Interviewer: The target is the HTH crp-type domain-containing protein from Methylobacterium platani.

Target sequence: MGRRSAGASVAHLFCELYLKLEVVGLARDHTYQLPLTQQDVGDARGLSNVHVNRVLRDLRESGLISWRRGGLEITDWQELAKLCDFDPTYLHLDRGAT

Starting minibinder sequence: SLSEKEKEKVKKLLSQAVKALKQKDDKGFKKYFKQAKKIAKKDKKLYEALAVGQIIISRLKAEGYPAGLKFLIFFEKKFNEMLNQ

Folding the sequences together gives this model.
Amino acid sequence: MGRRSAGASVAHLFCELYLKLEVVGLARDHTYQLPLTQQDVGDARGLSNVHVNRVLRDLRESGLISWRRGGLEITDWQELAKLCDFDPTYLHLDRGAT
Amino acid sequence: SLSEKEKEKVKKLLSQAVKALKQKDDKGFKKYFKQAKKIAKKDKKLYEALAVGQIIISRLKAEGYPAGLKFLIFFEKKFNEMLNQ
């Protein structure tokens, strides 16, 4: 579990949170408040502090996220979702045009 | 939409859910969210916010209880702002 795809596991959490929060008006423009620490994310995904720290550093350096003082931005939605094989059709709510 | 009395009941139920999670009372947390959702059922946006909030909090606390509690406290604040709109 953790050995297979720690980066994908964390990426999936960030994508899933975005879509869920967007539905209820608490996220927009691929940005939301995430009042958690790196340790909290590690605990939620079953990762040690060292491991989650490395994963988050890699995501930031790859230009996929920005996370500062409780504000998380998914700076490249397409690539972050691709990394975790995220299925955005799970929340296929009509967004107006259709 | 909810009456002012219904809004106050939901605010109290969310406060009780926070207290329940502070005491690691998962049954209480579930009970108070169930009661809040029942009151909010006639308001689609509020019901969905409670349902989504509960799912997120439950996922975060499964292996990281502090994360679930921190998100619940944040969620209570944001949801109460929604009630006041």

Designer: All structures and outcomes here are computed, with each substitution judged from a predicted complex rather than measured.

Interviewer: The first variant puts phenylalanine in place of Leu60, which sits in the binder's third helix against the target's Leu36. How does it fare?

Designer: It ranks worse than the starting design, which remains our reference, the best design so far. The ring reaches the target's Leu13, Leu17 and Ala44 as well as Leu36, and the binder's Arg59 is no longer near the target's similarly charged Lys20. Both changes sound helpful, so the contacts don't explain the result.

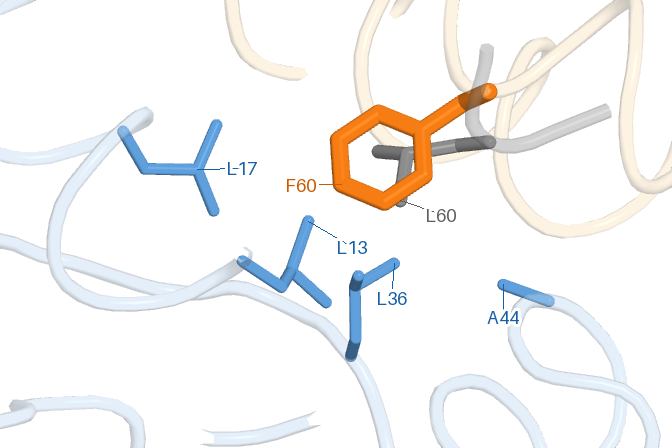
Phenylalanine in place of Leu60 near the target's Leu13, Leu17, Leu36 and Ala44, with the old side chain gray, the new one orange and target residues blue. Only one of the repeated predictions is pictured each time, with dashes for its possible hydrogen bonds; the text goes by what most predictions agree on, which may be fewer bonds.

Interviewer: What about phenylalanine in place of Met82, in the binder's fourth helix? The methionine only grazes the target's Val24.

Designer: The predicted effect is strongly negative, and the binder can no longer be placed reliably on the target. A rigid ring may not fit where a flexible chain does.

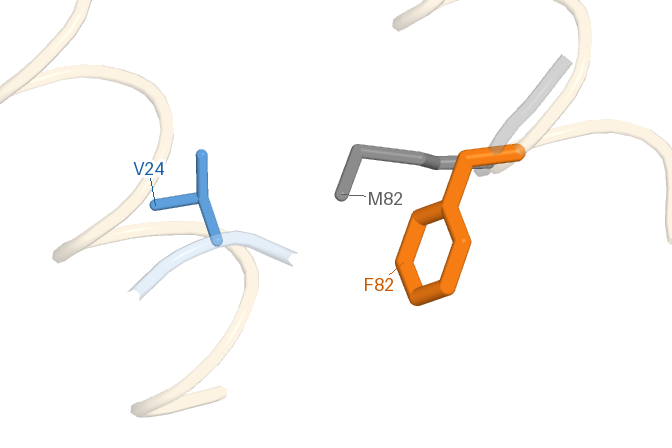
Phenylalanine in place of Met82, laid onto the earlier design's pose, with the target's Val24.

Interviewer: Ala67, in the same helix, rests against the target's Asp40. What happens with lysine in place of Ala67?

Designer: It comes out far behind in the prediction, with no trustworthy arrangement of the complex. Lysine could in principle pair with the aspartate, but there may be too little room for it.

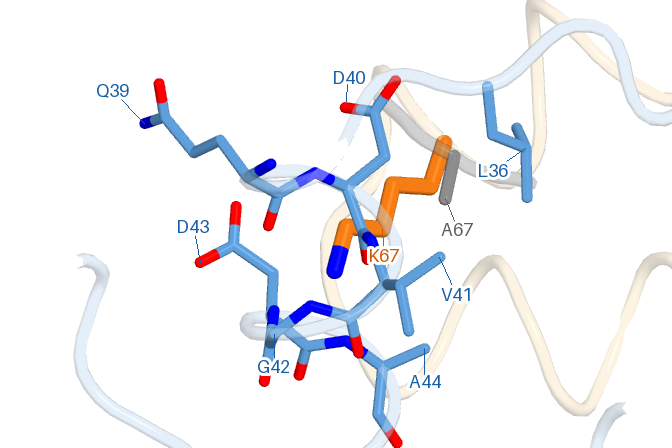
Lysine in place of Ala67, laid onto the earlier design's pose, with the target's Leu36 and Gln39 through Ala44.

Interviewer: And serine in place of Ala67, at that same contact with Asp40?

Designer: This also ranks far worse. Serine makes only glancing contact with the target's Leu36 and Asp40. It is barely larger than alanine, so size is unlikely to be the whole story. Its hydroxyl may be costly to bury, and it supports a helix less well.

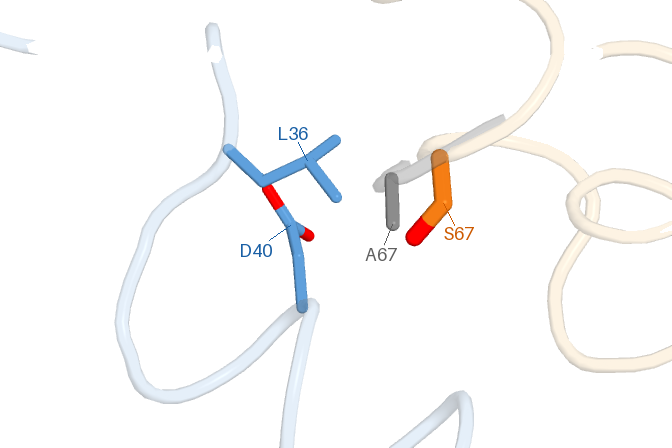
Serine in place of Ala67, with the target's Leu36 and Asp40.

Interviewer: The neighboring binder residue has no consistent contact with the target. What does alanine in place of Gly68 do?

Designer: It is predicted to impair binding severely, and the docking becomes uncertain. Target contacts offer no explanation, but the binder's own helices may fit too closely here to admit a methyl group.

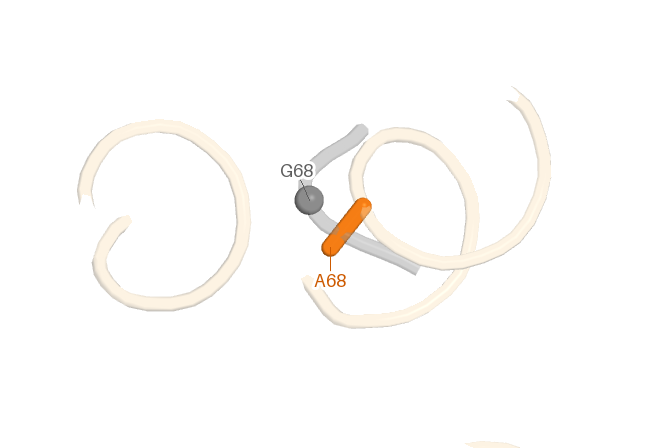
Alanine in place of Gly68, with no target residue close enough to be drawn.

Interviewer: Back at the alanine facing the target's Asp40, how does aspartate in place of Ala67 do?

Designer: Far worse than the reference, and the prediction settles on no dependable binding mode. Repulsion from Asp40 could contribute. Since lysine and serine also fall far behind, though, the broader inference is that this spot needs something small and nonpolar.

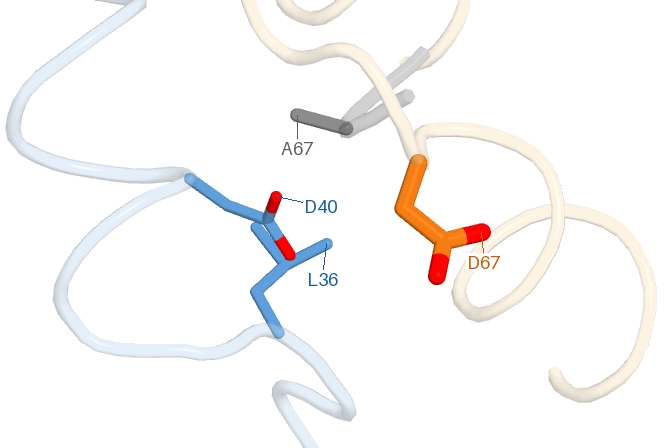
Aspartate in place of Ala67, with the target's Leu36 and Asp40.

Interviewer: Next is asparagine in place of Lys70. This fourth-helix lysine lies against the target's Leu36 and Asp40 and forms a salt bridge with the latter.

Designer: The predicted effect is sharply negative, leaving the binder's position in doubt. Asparagine is short and neutral, so it probably supplies neither the charge for Asp40 nor the long hydrocarbon stretch that covers Leu36.

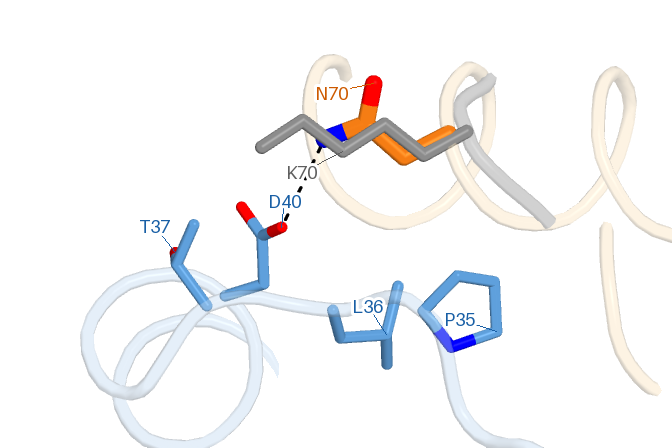
Asparagine in place of Lys70, with the target's Pro35, Leu36, Thr37 and Asp40.

Interviewer: What about glutamate in place of Lys9, in the binder's first helix, with no regular target contact?

Designer: It ranks about the same, so we keep the lysine. The glutamate doesn't engage the target either, which probably explains why the charge reversal is tolerated. Elsewhere, the binder's Arg59 settles against the target's Glu16 but also nears the positively charged Arg45.

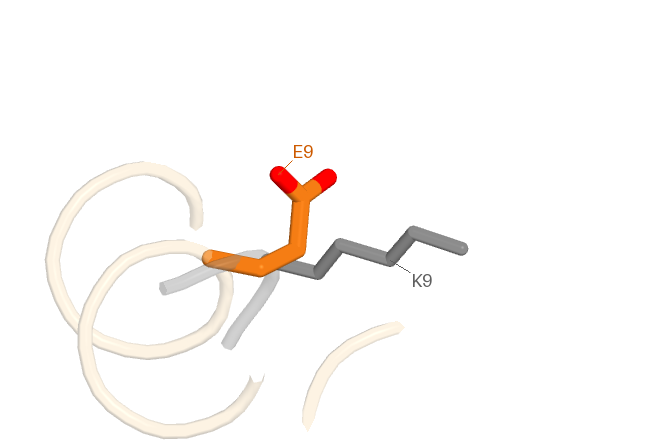
Glutamate in place of Lys9, with no target residue near enough to be drawn.

Interviewer: Take leucine in place of Met82, the residue that brushes the target's Val24.

Designer: That comes out behind, though less so than phenylalanine. Leucine still just brushes Val24, and the binder's Arg59 approaches the target's Arg45. That approach also appears with Glu9 at no evident cost, so it is a weak explanation. Both replacements at 82 suggest that methionine's unbranched, flexible shape matters, perhaps within the binder itself.

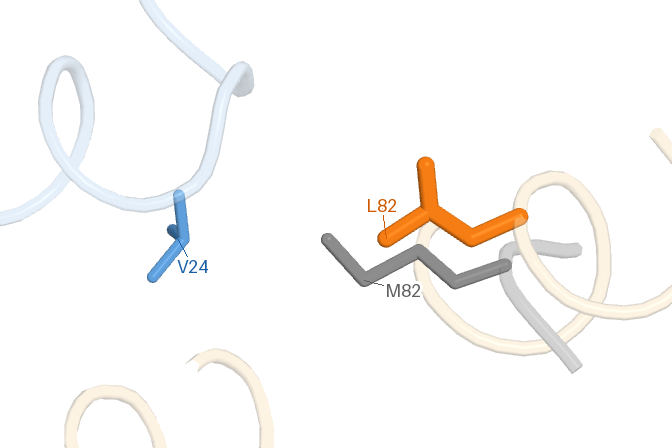
Leucine in place of Met82, with the target's Val24.

Interviewer: Glu63, in the binder's third helix, lightly touches the target's Asp43, Arg45 and Gly46. What comes of aspartate in place of Glu63?

Designer: The predicted effect is neutral, and the reference stands. Aspartate rests on the target's Ala44, and the binder's Lys78 gains a hydrogen bond to the target's Gln33. Shortening the side chain while keeping its charge seems to matter little.

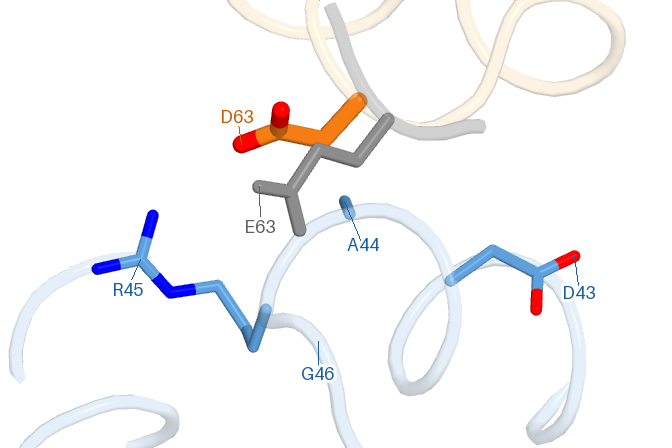
Aspartate in place of Glu63, with the target's Asp43, Ala44, Arg45 and Gly46.

Interviewer: And glutamate in place of Ile55, a third-helix residue in slight contact with the target's Lys20?

Designer: It comes out about level, so isoleucine stays. The glutamate lies along Lys20 and forms a salt bridge with it. An exposed ion pair may only just repay the cost of shedding water from both charges.

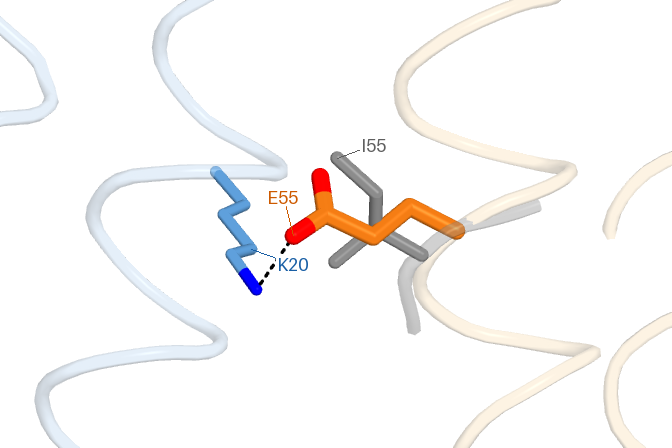
Glutamate in place of Ile55, with the target's Lys20.

Interviewer: Now a pair: leucine in place of Ala49 and methionine in place of Phe71. Ala49, in the third helix, meets the target's Val24, while Phe71, in the fourth, contacts its Leu21 and Pro35.

Designer: This variant ranks better and becomes the reference, with both substitutions carried forward. Leu49 keeps the Val24 contact. Met71 lies on Pro35 and Leu36, and the binder's Phe75 takes over the contact with Leu21. The nonpolar surfaces may fit together more closely, but neither substitution is tested alone, so the credit can't be divided.

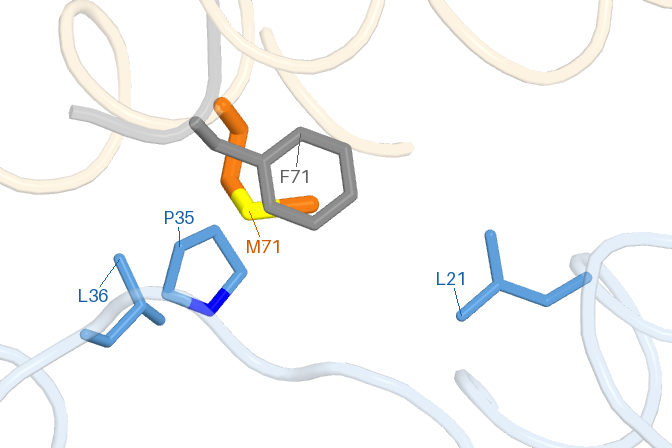
Methionine in place of Phe71, with the target's Leu21, Pro35 and Leu36.

Interviewer: With that fourth-helix phenylalanine now against the target's Leu21, what does tyrosine in place of Phe75 do?

Designer: It is predicted to impair binding, so phenylalanine stays. Tyrosine contacts the target's Leu26 instead, and the binder's Met71 shifts from Leu36 to Leu21. The added hydroxyl probably suits this greasy patch poorly and displaces the ring.

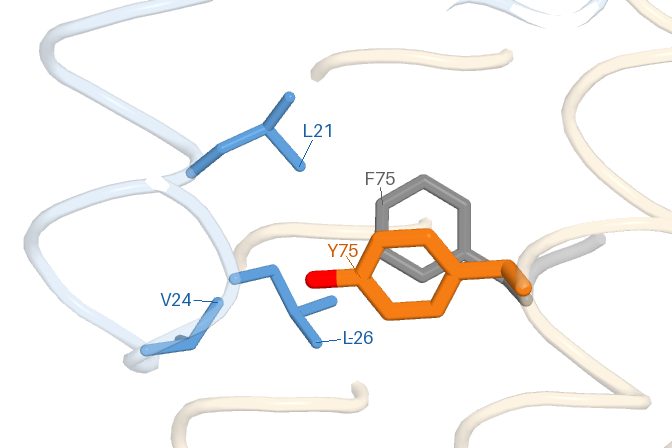
Tyrosine in place of Phe75, with the target's Leu21, Val24 and Leu26.

Interviewer: How about arginine in place of Glu63? In the current reference, that glutamate rests on the target's Ala44.

Designer: The predicted effect is positive, and this becomes the new reference. Arginine touches the same Ala44 with no new salt bridge, so the contacts don't account for the gain. A positive charge may be more comfortable near the target's Asp43, which would fit the earlier neutral result with aspartate, although the target's Arg45 is nearby too.

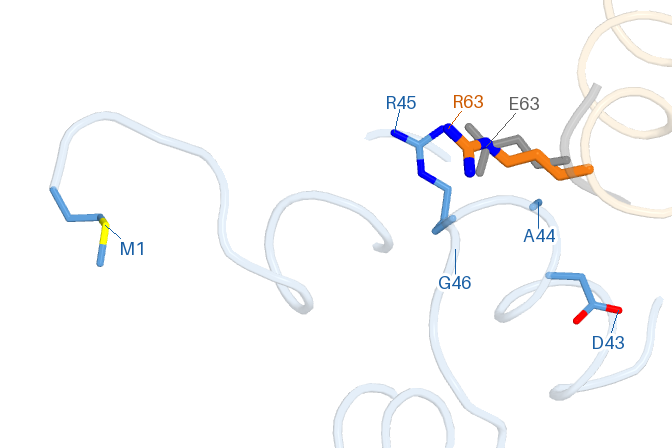
Arginine in place of Glu63, with the target's Met1, Asp43, Ala44, Arg45 and Gly46.

Interviewer: Consider tryptophan in place of Phe75 together with tyrosine in place of Lys78. These fourth-helix residues contact the target's Leu21 and Leu26, respectively.

Designer: The pair comes out far behind, and neither is kept. Trp75 leaves Leu21 and only skims Leu26, Tyr78 stays on Leu26, and the binder's Met71 loses the target's Leu36. That resembles the disturbance with tyrosine at 75 and hints that larger side chains fit poorly there, though Tyr78 may share the blame.

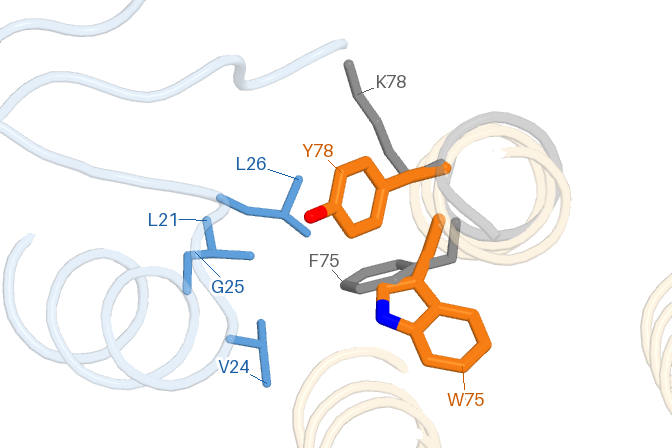
Tryptophan in place of Phe75 and tyrosine in place of Lys78, with the target's Leu21, Val24, Gly25 and Leu26.

Interviewer: What about serine in place of Gly64, in the loop between the binder's third and fourth helices? The glycine has no lasting target contact.

Designer: It is predicted to improve binding and becomes the reference. Serine rests against the target's Asp43, adding a contact from the loop. It may also steady the backbone, being less flexible than glycine.

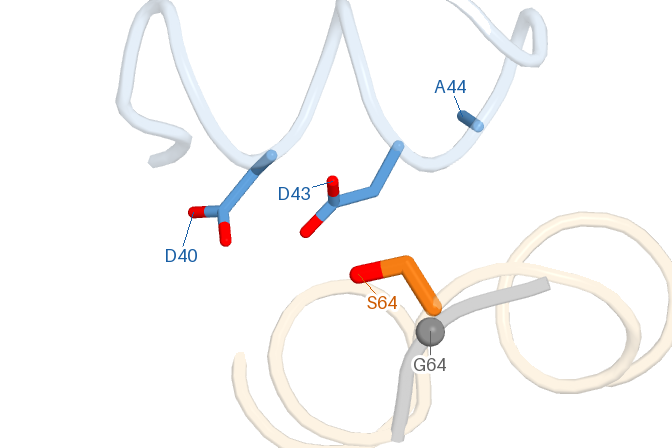
Serine in place of Gly64, with the target's Asp40, Asp43 and Ala44.

Interviewer: Which design is best overall?

Designer: That one, which carries Leu49, Arg63, Ser64 and Met71. It ranks far better than the starting design, and its interface is predicted with confidence.

Final sequence: SLSEKEKEKVKKLLSQAVKALKQKDDKGFKKYFKQAKKIAKKDKKLYELLAVGQIIISRLKARSYPAGLKMLIFFEKKFNEMLNQ

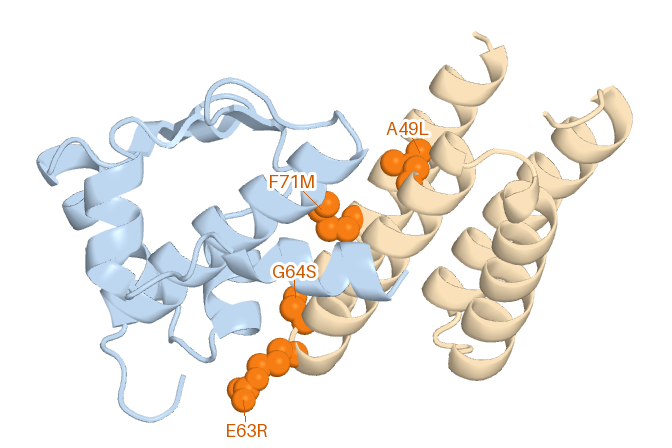
The whole final complex, with the target pale blue, the binder pale orange and the side chains that differ from the start as orange spheres.

Interviewer: So what does this target want from a binder?

Designer: The predictions favor a well-fitted nonpolar face with polar partners around it. From the binder's third helix, the aliphatic Leu49, Val52, Ile55 and Ile56 together cover the target's Leu17, Lys20, Leu21, Val24 and Leu26. From the fourth, Met71 and Phe74 cover the target's Gln33, Pro35 and Leu36, while Phe75 meets its Leu21 and Leu26.

Near the target's Asp40, they favor a small nonpolar alanine at binder position 67 and a long, positive lysine at 70. Arginine at 63 and serine at 64 suit the stretch around the target's Asp43 and Ala44. In the final model, the binder's Arg59 also pairs with the target's Glu16 and hydrogen-bonds to Tyr90, and its Lys78 hydrogen-bonds to Gln33, though neither residue is tested alone.

The predictions argue against polar or charged residues at 67, asparagine at 70, and extra bulk at 60, 68 or 75. They also favor keeping Gly68 and Met82, which appear to matter despite little or no contact with the target.